Side-chain substitutions in a minibinder against a ubiquinol-cytochrome c chaperone domain protein

The starting design is a helical minibinder of 78 residues that lays its first and third helices against a largely helical surface of the target. That target is a ubiquinol-cytochrome c chaperone domain-containing protein from Alphaproteobacteria, and the sequence used here may cover just one domain of it.

Target sequence: MNFFNFFENKKQKSIVIGKIYLKAVEQARQKELYEAFSVPDTVDGRFDMIILHLFLIIKNLKDSNSASFLTQGLLDYMFDDMDRNLREMGVGDLSVGKQVKKMAKAFYGRSECWEEALLGSSEDLKKALQQTIFRSSEIKPNQIDNLCKYIKINDGHIKKQDISTILKGKLEFLPIYQ

Starting design: MLDIFDLIGAVIEADDRNPSGDEDDAFRLFAEIFDRHADDFVEDPSLFNLFKRLFKIFNGDGDPRLRRLERRFDRARS

Computed backbone of the complex, before any changes:
């Protein structure tokens, strides 16, 4: 591989990572999640939606060596966003690192909980969502059904998508229905 | 085979075992993770890049001990 081809390959991977990260953020910003599915419309709730969508992508790609650049790149993008958002909120340079560490631990804890719950029943997923996304909400389990169904449908939809197509930046989420 | 969630979990577990933040213990625990999964890192260098990013998050961005992990990786590949 000559220098030009190496440089273009790295540039193409960076473009793919950015495209897929943007798709996750754009899906997480859909108002129906907050208005119809009762996700708290707060800084924490919006962050939870971003990490939920990244989790669904990463969960379905993590066993593929060819997708490893993408899953690692999405995590790097997320860590950079955590850092940037904290600085924009006024967190000082000496504290940002500690806060990013706490947010990385939160991401892992939610991801572990959701992955385990997706192996179980619909009731397991409802409990996991109650304990994470809805932990500060007075919401009944039947009110979580829409988000639960949305997560399961998109988990399956991403699982079916051709990995070679995803690696070109062509990952799709299903529309949010009310 | 080590996936990226398992790697993040191992790093968090190592951090929890060093609450005082002792620098020698921090590096030793990360080196232990590396040695346990060296074959996985050699097979998938992107996984090692994530491991280096996690080292920076947990130990500081510019910690010179990162070079010691990179040397371990180079030796494992040779």
């Amino acid at each position: 591989m000559n220098f030009f081809n190496f440089f273009e390959n790295k540039k193409q991977k960076s473009i793919v990572i950015g495209k897929i990260y943007l798709k996750a953020v754009e899906q997480a910003r859909q108002k129906e999640l907050y208005e119809a599915f009762s996700v708290p419309d707060t800084v924490d709730g919006r962050f939870d939606m971003i990490i939920l969508h990244l989790f669904l992508i990463i969960k379905n790609l993590k066993d593929s060596n060819s997708a490893s650049f993408l899953t690692q790149g999405l995590l790097d993008y997320m860590f950079d966003d955590m850092d940037r958002n904290l600085r924009e909120m006024g967190v000082g340079d000496l504290s940002v690192g500690k806060q990013v560490k706490k947010m990385a631990k939160a991401f892992y804890g939610r991801s572990e909980c959701w992955e385990e719950a997706l192996l179980g029943s619909s009731e397991d997923l409802k409990k996991a969502l109650q304990q994470t996304i809805f932990r500060s909400s007075e919401i009944k389990p039947n009110q979580i059904d829409n988000l639960c169904k949305y997560i399961k449908i998109n988990d399956g939809h991403i699982k079916k998508q051709d990995i070679s197509t995803i690696l070109k930046g062509k990952l799709e989420f299903l529309p949010i229905y009310q | 085979m080590l996936d990226i969630f398992d790697l993040i979990g191992a790093v968090i577990e190592a951090d929890d075992r060093n609450p005082s933040g002792d620098e020698d213990d921090a590096f030793r625990l990360f080196a232990e993770i590396f040695d346990r999964h060296a074959d996985d890192f050699v097979e998938d260098p992107s996984l090692f890049n994530l491991f280096k990013r996690l080292f920076k998050i947990f130990n500081g961005d510019g910690d010179p001990r990162l070079r010691r992990l990179e040397r371990r990786f180079d030796r494992a590949r040779s």

All structures here are predicted, and every binding outcome is computed from them rather than measured.

On binder helix 1, Ile4 meets the target's Ile58, Thr71 and Leu75, while Phe5 sits among target Phe55, Ile58, Lys59, Lys62, Phe107 and Ser111. Further along, Ile8 and Ile12 lie against target Tyr108. Binder helix 3 places Ser46 beside target Ser68, then runs Leu50, Leu54, Ile57 and Phe58 across target Leu75, Phe79, Val100, Lys101 and Lys105.

Salt bridges accompany these nonpolar contacts. Binder Asp3 pairs with target Lys62, binder Asp15 with target Lys101 and Lys105, binder Asp16 with target Lys105, and binder Arg53 with target Asp76 and Asp80.

The first candidate changes binder Asn49 to Arg on helix 3, where the asparagine only grazes target Gln72. The substitution is predicted to be harmless but brings no gain, so the starting design remains the current lead. The arginine forms no lasting contact with the target, which suggests that its extra length and positive charge find no partner.

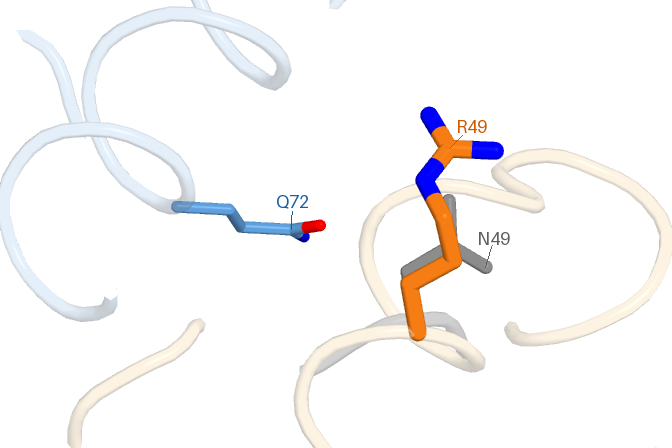
Binder Asn49 to Arg, with the old side chain in gray, the new one in orange and target Gln72 in blue. Dashes in these pictures mark polar contacts in a single prediction; the text goes by what most predictions agree on, which may be fewer bonds.

Further along helix 3, binder Phe58 to Gln replaces a ring that rests against target Lys101 and Lys105. This is predicted to weaken binding greatly, and it is dropped. The candidate cannot be placed on the target with any certainty, so the glutamine's contacts are unknown. A lysine has a long hydrocarbon stem beneath its charge, and a phenyl ring plausibly covers those stems much better than a polar amide can.

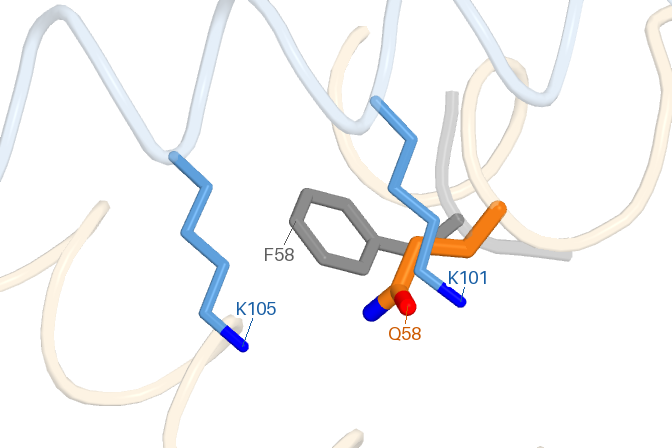
Binder Phe58 to Gln, shown with target Lys101 and Lys105.

On helix 1, binder Phe5 to Tyr adds a hydroxyl to the ring surrounded by target Phe55, Ile58, Lys59, Lys62, Phe107 and Ser111. The result is a poorer predicted binder, and Phe5 stays. The tyrosine reaches target Tyr108 but gives up Phe55 and Lys59. Elsewhere, binder Asp3 loses its close packing with target Lys62, while binder Ser46 picks up target Gln72. The hydroxyl may be hard to accommodate in this largely nonpolar pocket, forcing the ring to shift.

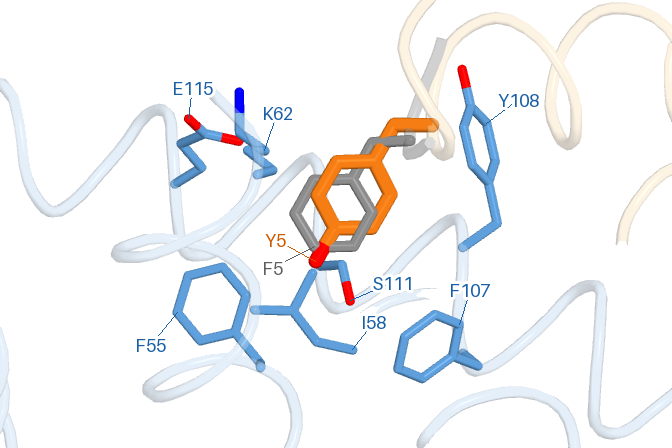
Binder Phe5 to Tyr among target Phe55, Ile58, Lys62, Phe107, Tyr108, Ser111 and Glu115.

One position earlier, binder Ile4 to Val takes a carbon from the side chain that meets target Ile58, Thr71 and Leu75. This is predicted to strengthen binding, and the Val4 design becomes the current lead. Valine keeps target Thr71 and Leu75 but no longer reaches Ile58, and binder Ile8 now also contacts target Leu75. A likely reading is that the smaller, still nonpolar side chain lets helix 1 settle more comfortably against that leucine.

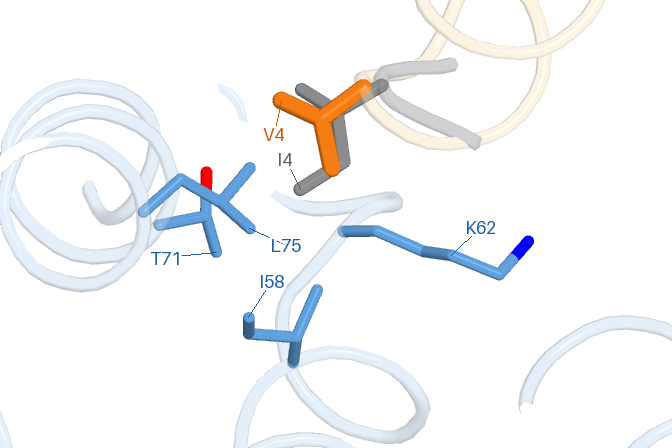
Binder Ile4 to Val, shown with target Ile58, Lys62, Thr71 and Leu75.

With Val4 in place, binder Phe5 to Leu puts an aliphatic side chain where the ring occupies the pocket lined by target Phe55, Ile58 and Phe107. The substitution is predicted to be tolerated, without benefit, and is not carried forward. Leucine holds on to target Ile58, Lys62 and Phe107 and loses Phe55, Lys59 and Ser111. Because tyrosine also loses target Phe55 and Lys59, those losses alone are unlikely to explain its result. Nonpolar character appears to matter more here than an aromatic ring.

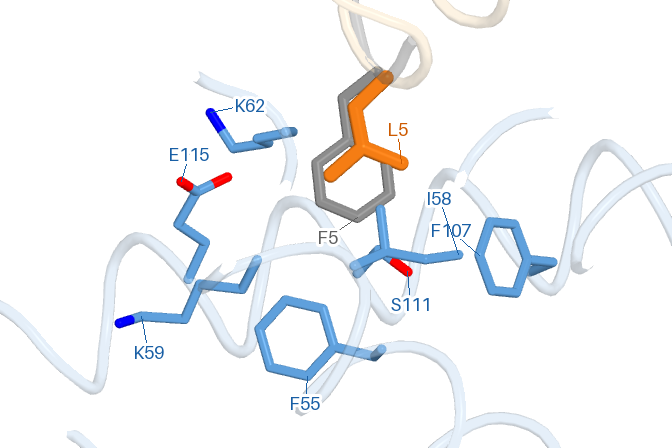
Binder Phe5 to Leu among target Phe55, Ile58, Lys59, Lys62, Phe107, Ser111 and Glu115.

Back on helix 3, binder Phe58 to Tyr adds a hydroxyl to the ring lying across target Lys101 and Lys105. This is expected to hurt binding, so the current lead keeps Phe58. The tyrosine contacts only Lys101 on the target, and binder Asp15 loses its salt bridge to target Lys105. The hydroxyl seems to disturb how that lysine lies between the two binder helices. Together with the glutamine result, this points to a preference for a nonpolar side chain.

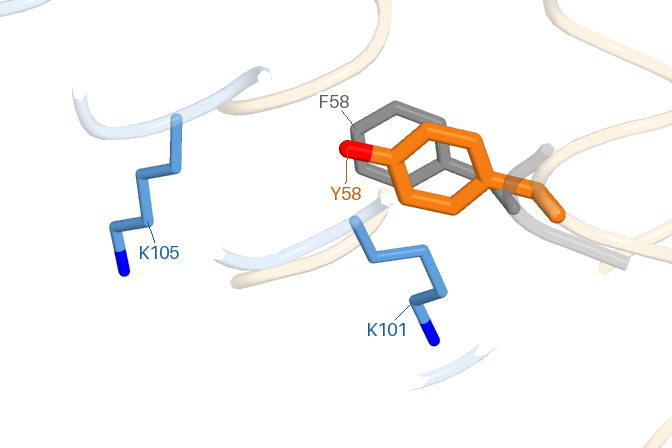
Binder Phe58 to Tyr beside target Lys101 and Lys105.

Near the start of helix 3, binder Ser46 to Tyr enlarges a small residue that touches target Ser68 and Gln72 in the current lead. The candidate is a better predicted binder and takes over as the current lead, carrying both Val4 and Tyr46. The tyrosine retains both contacts, adds one with target Phe69 and forms a hydrogen bond to target Lys13. Its ring probably covers surface beyond the reach of serine, and here the hydroxyl has a polar partner.

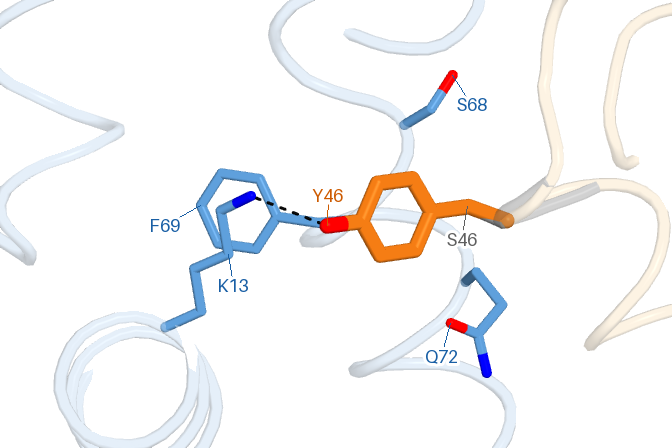
Binder Ser46 to Tyr, shown with target Lys13, Ser68, Phe69 and Gln72.

In the loop before helix 1, binder Asp3 to Asn neutralizes a residue that forms a salt bridge with target Lys62 but also sits near the negative charge of target Asp63. Predicted binding is essentially unchanged, and Asp3 is retained. The asparagine still lies against target Lys62 and makes a hydrogen bond to Asp63. Losing the salt bridge may roughly cancel the benefit of the new bond and the relieved repulsion.

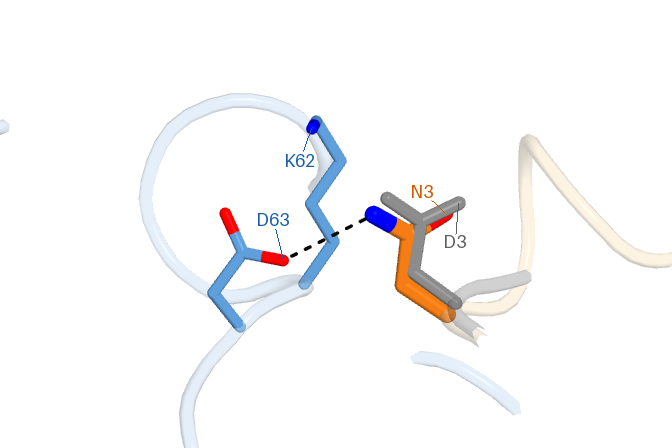
Binder Asp3 to Asn next to target Lys62 and Asp63.

Binder Leu50 to Tyr places an aromatic ring in the middle of helix 3, where the leucine meets target Leu75. The substitution is predicted to be severely damaging and is discarded. Tyrosine touches target Gln72 as well as Leu75, but its neighbors rearrange: binder Ile8 trades target Leu75 for Ala104, and binder Asn49 loses its contact with target Gln72. The ring is probably too bulky or too polar for this site, so its added contact comes at the expense of the surrounding fit.

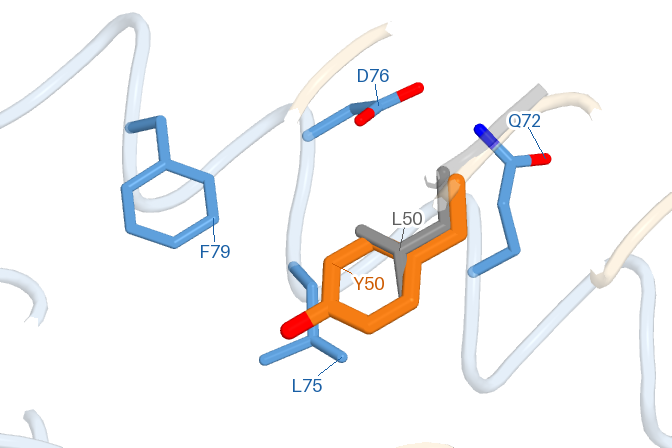
Binder Leu50 to Tyr, shown with target Gln72, Leu75, Asp76 and Phe79.

On helix 1, binder Ile8 to Met swaps a branched side chain, in contact with target Leu75 and Tyr108, for a longer and more flexible one. It is expected neither to help nor to hurt, and Ile8 stays. Methionine preserves both contacts and also reaches target Phe107. The extra contact may be offset by the cost of holding a flexible chain still.

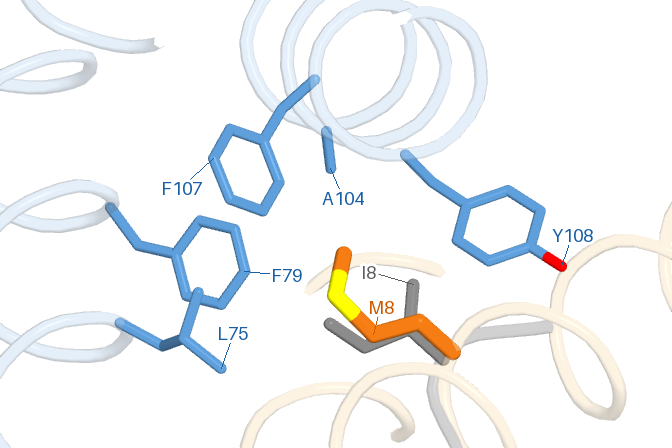
Binder Ile8 to Met among target Leu75, Phe79, Ala104, Phe107 and Tyr108.

Binder Asn49 to Arg comes up again, this time in the design with Val4 and Tyr46, where the asparagine rests more fully against target Gln72. The substitution is predicted to be tolerated, with no advantage, and the current lead stands. Arginine makes the same contact, so its charge apparently adds nothing in this setting either.

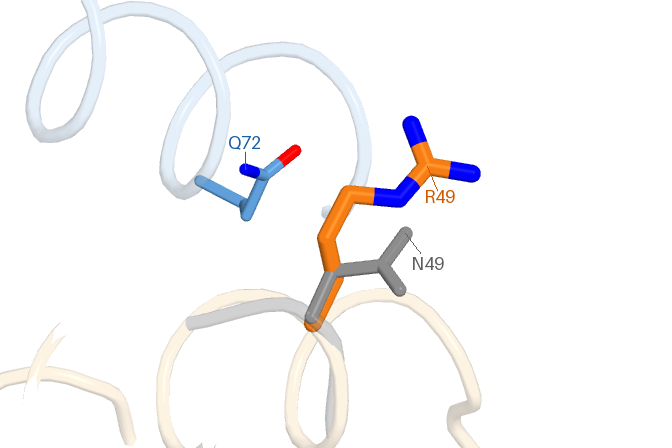
Binder Asn49 to Arg beside target Gln72.

On helix 4, binder Asp74 to Glu lengthens an acidic residue that does not consistently touch the target. Predicted binding stays about the same, and the substitution is not kept. Glutamate likewise stays clear of the interface, and with the charge preserved there is probably little difference for the target to sense.

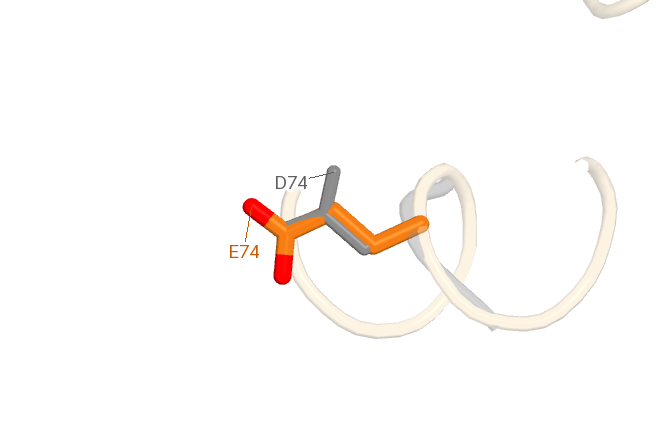
Binder Asp74 to Glu, with no target residue near enough to be drawn.

Next door on helix 4, binder Phe73 to His puts a smaller, more polar ring at another position without a regular partner on the target. This is predicted to be harmless, though no improvement, and Phe73 remains. Histidine does not engage the target either, which likely explains the indifference. The result says little about how well the binder itself would fold.

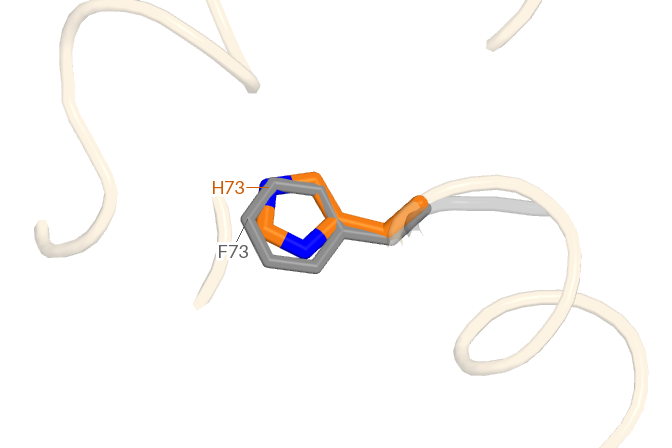
Binder Phe73 to His, with no target residue within drawing distance.

On helix 3, binder Ile57 to Asn introduces an amide where the isoleucine nestles against target Phe79, Val100 and Lys101. The substitution is predicted to be harmful, and the current lead keeps Ile57. Asparagine makes only glancing contact with target Phe79, Gly97 and Val100. A small polar group is presumably a poor cover for this hydrophobic patch, where it would shed water without gaining a hydrogen bond to the target.

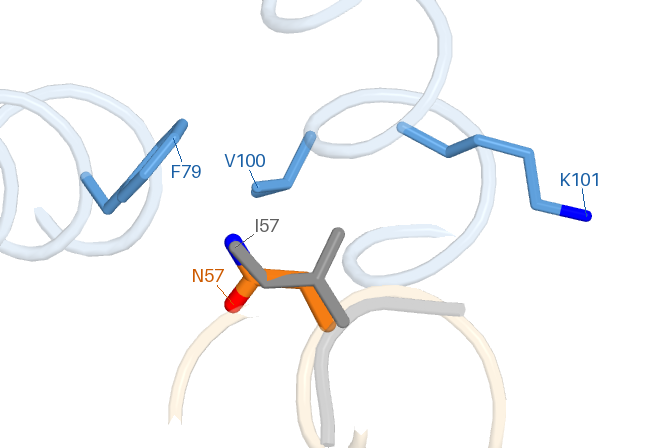
Binder Ile57 to Asn, shown with target Phe79, Val100 and Lys101.

Binder Asn49 to Ala cuts the helix 3 side chain that lies against target Gln72 down to a methyl group. The candidate is about as good a predicted binder as the current lead, which keeps Asn49. Alanine still contacts target Gln72. Since alanine, asparagine and arginine perform alike, this position seems to depend little on size or charge.

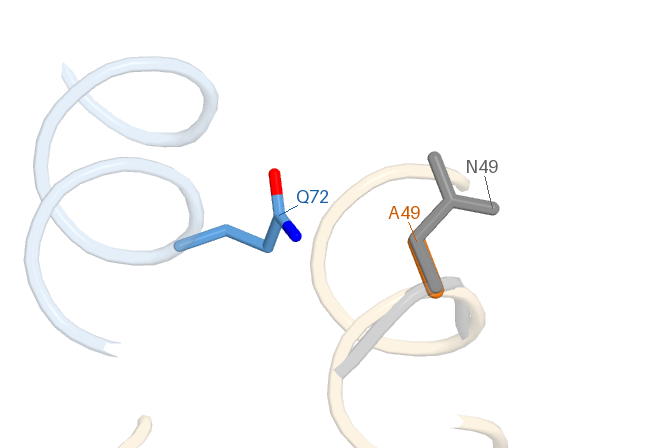
Binder Asn49 to Ala beside target Gln72.

The best design overall carries two substitutions, Ile4 to Val and Ser46 to Tyr, each predicted to be advantageous when it is introduced. It is a far better predicted binder than the starting design, and its interface is modelled with confidence.

Final design: MLDVFDLIGAVIEADDRNPSGDEDDAFRLFAEIFDRHADDFVEDPYLFNLFKRLFKIFNGDGDPRLRRLERRFDRARS

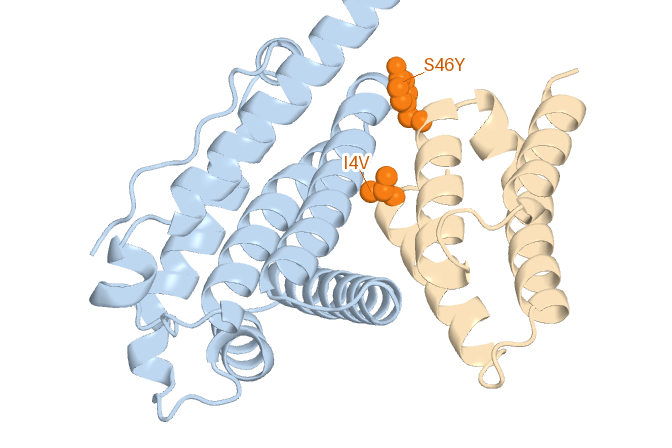
The whole final complex, with the target in pale blue, the binder in pale orange, and binder Val4 and Tyr46 as orange spheres.

The predictions favor a binder whose first and third helices lay closely fitting nonpolar side chains over target Leu75, Phe79, Phe107 and their surroundings. On binder helix 1, valine is preferred to isoleucine at position 4, phenylalanine or leucine serves at 5, and isoleucine or methionine serves at 8. On helix 3, the favored residues among those tried are leucine at 50, isoleucine at 57 and phenylalanine at 58. Position 46 benefits from tyrosine, which reaches target Phe69 and hydrogen bonds to target Lys13.

The salt bridges from binder Asp15, Asp16 and Arg53 persist in the final model, as do the contacts of Ile12, Asp44 and Leu54, but no candidate tests these residues directly. Binder positions 3, 49, 73 and 74 accept the substitutions tried with little predicted effect. The predictions argue against polar amides at 57 and 58 and against tyrosine at 5, 50 and 58, with the largest penalties for glutamine at 58 and tyrosine at 50.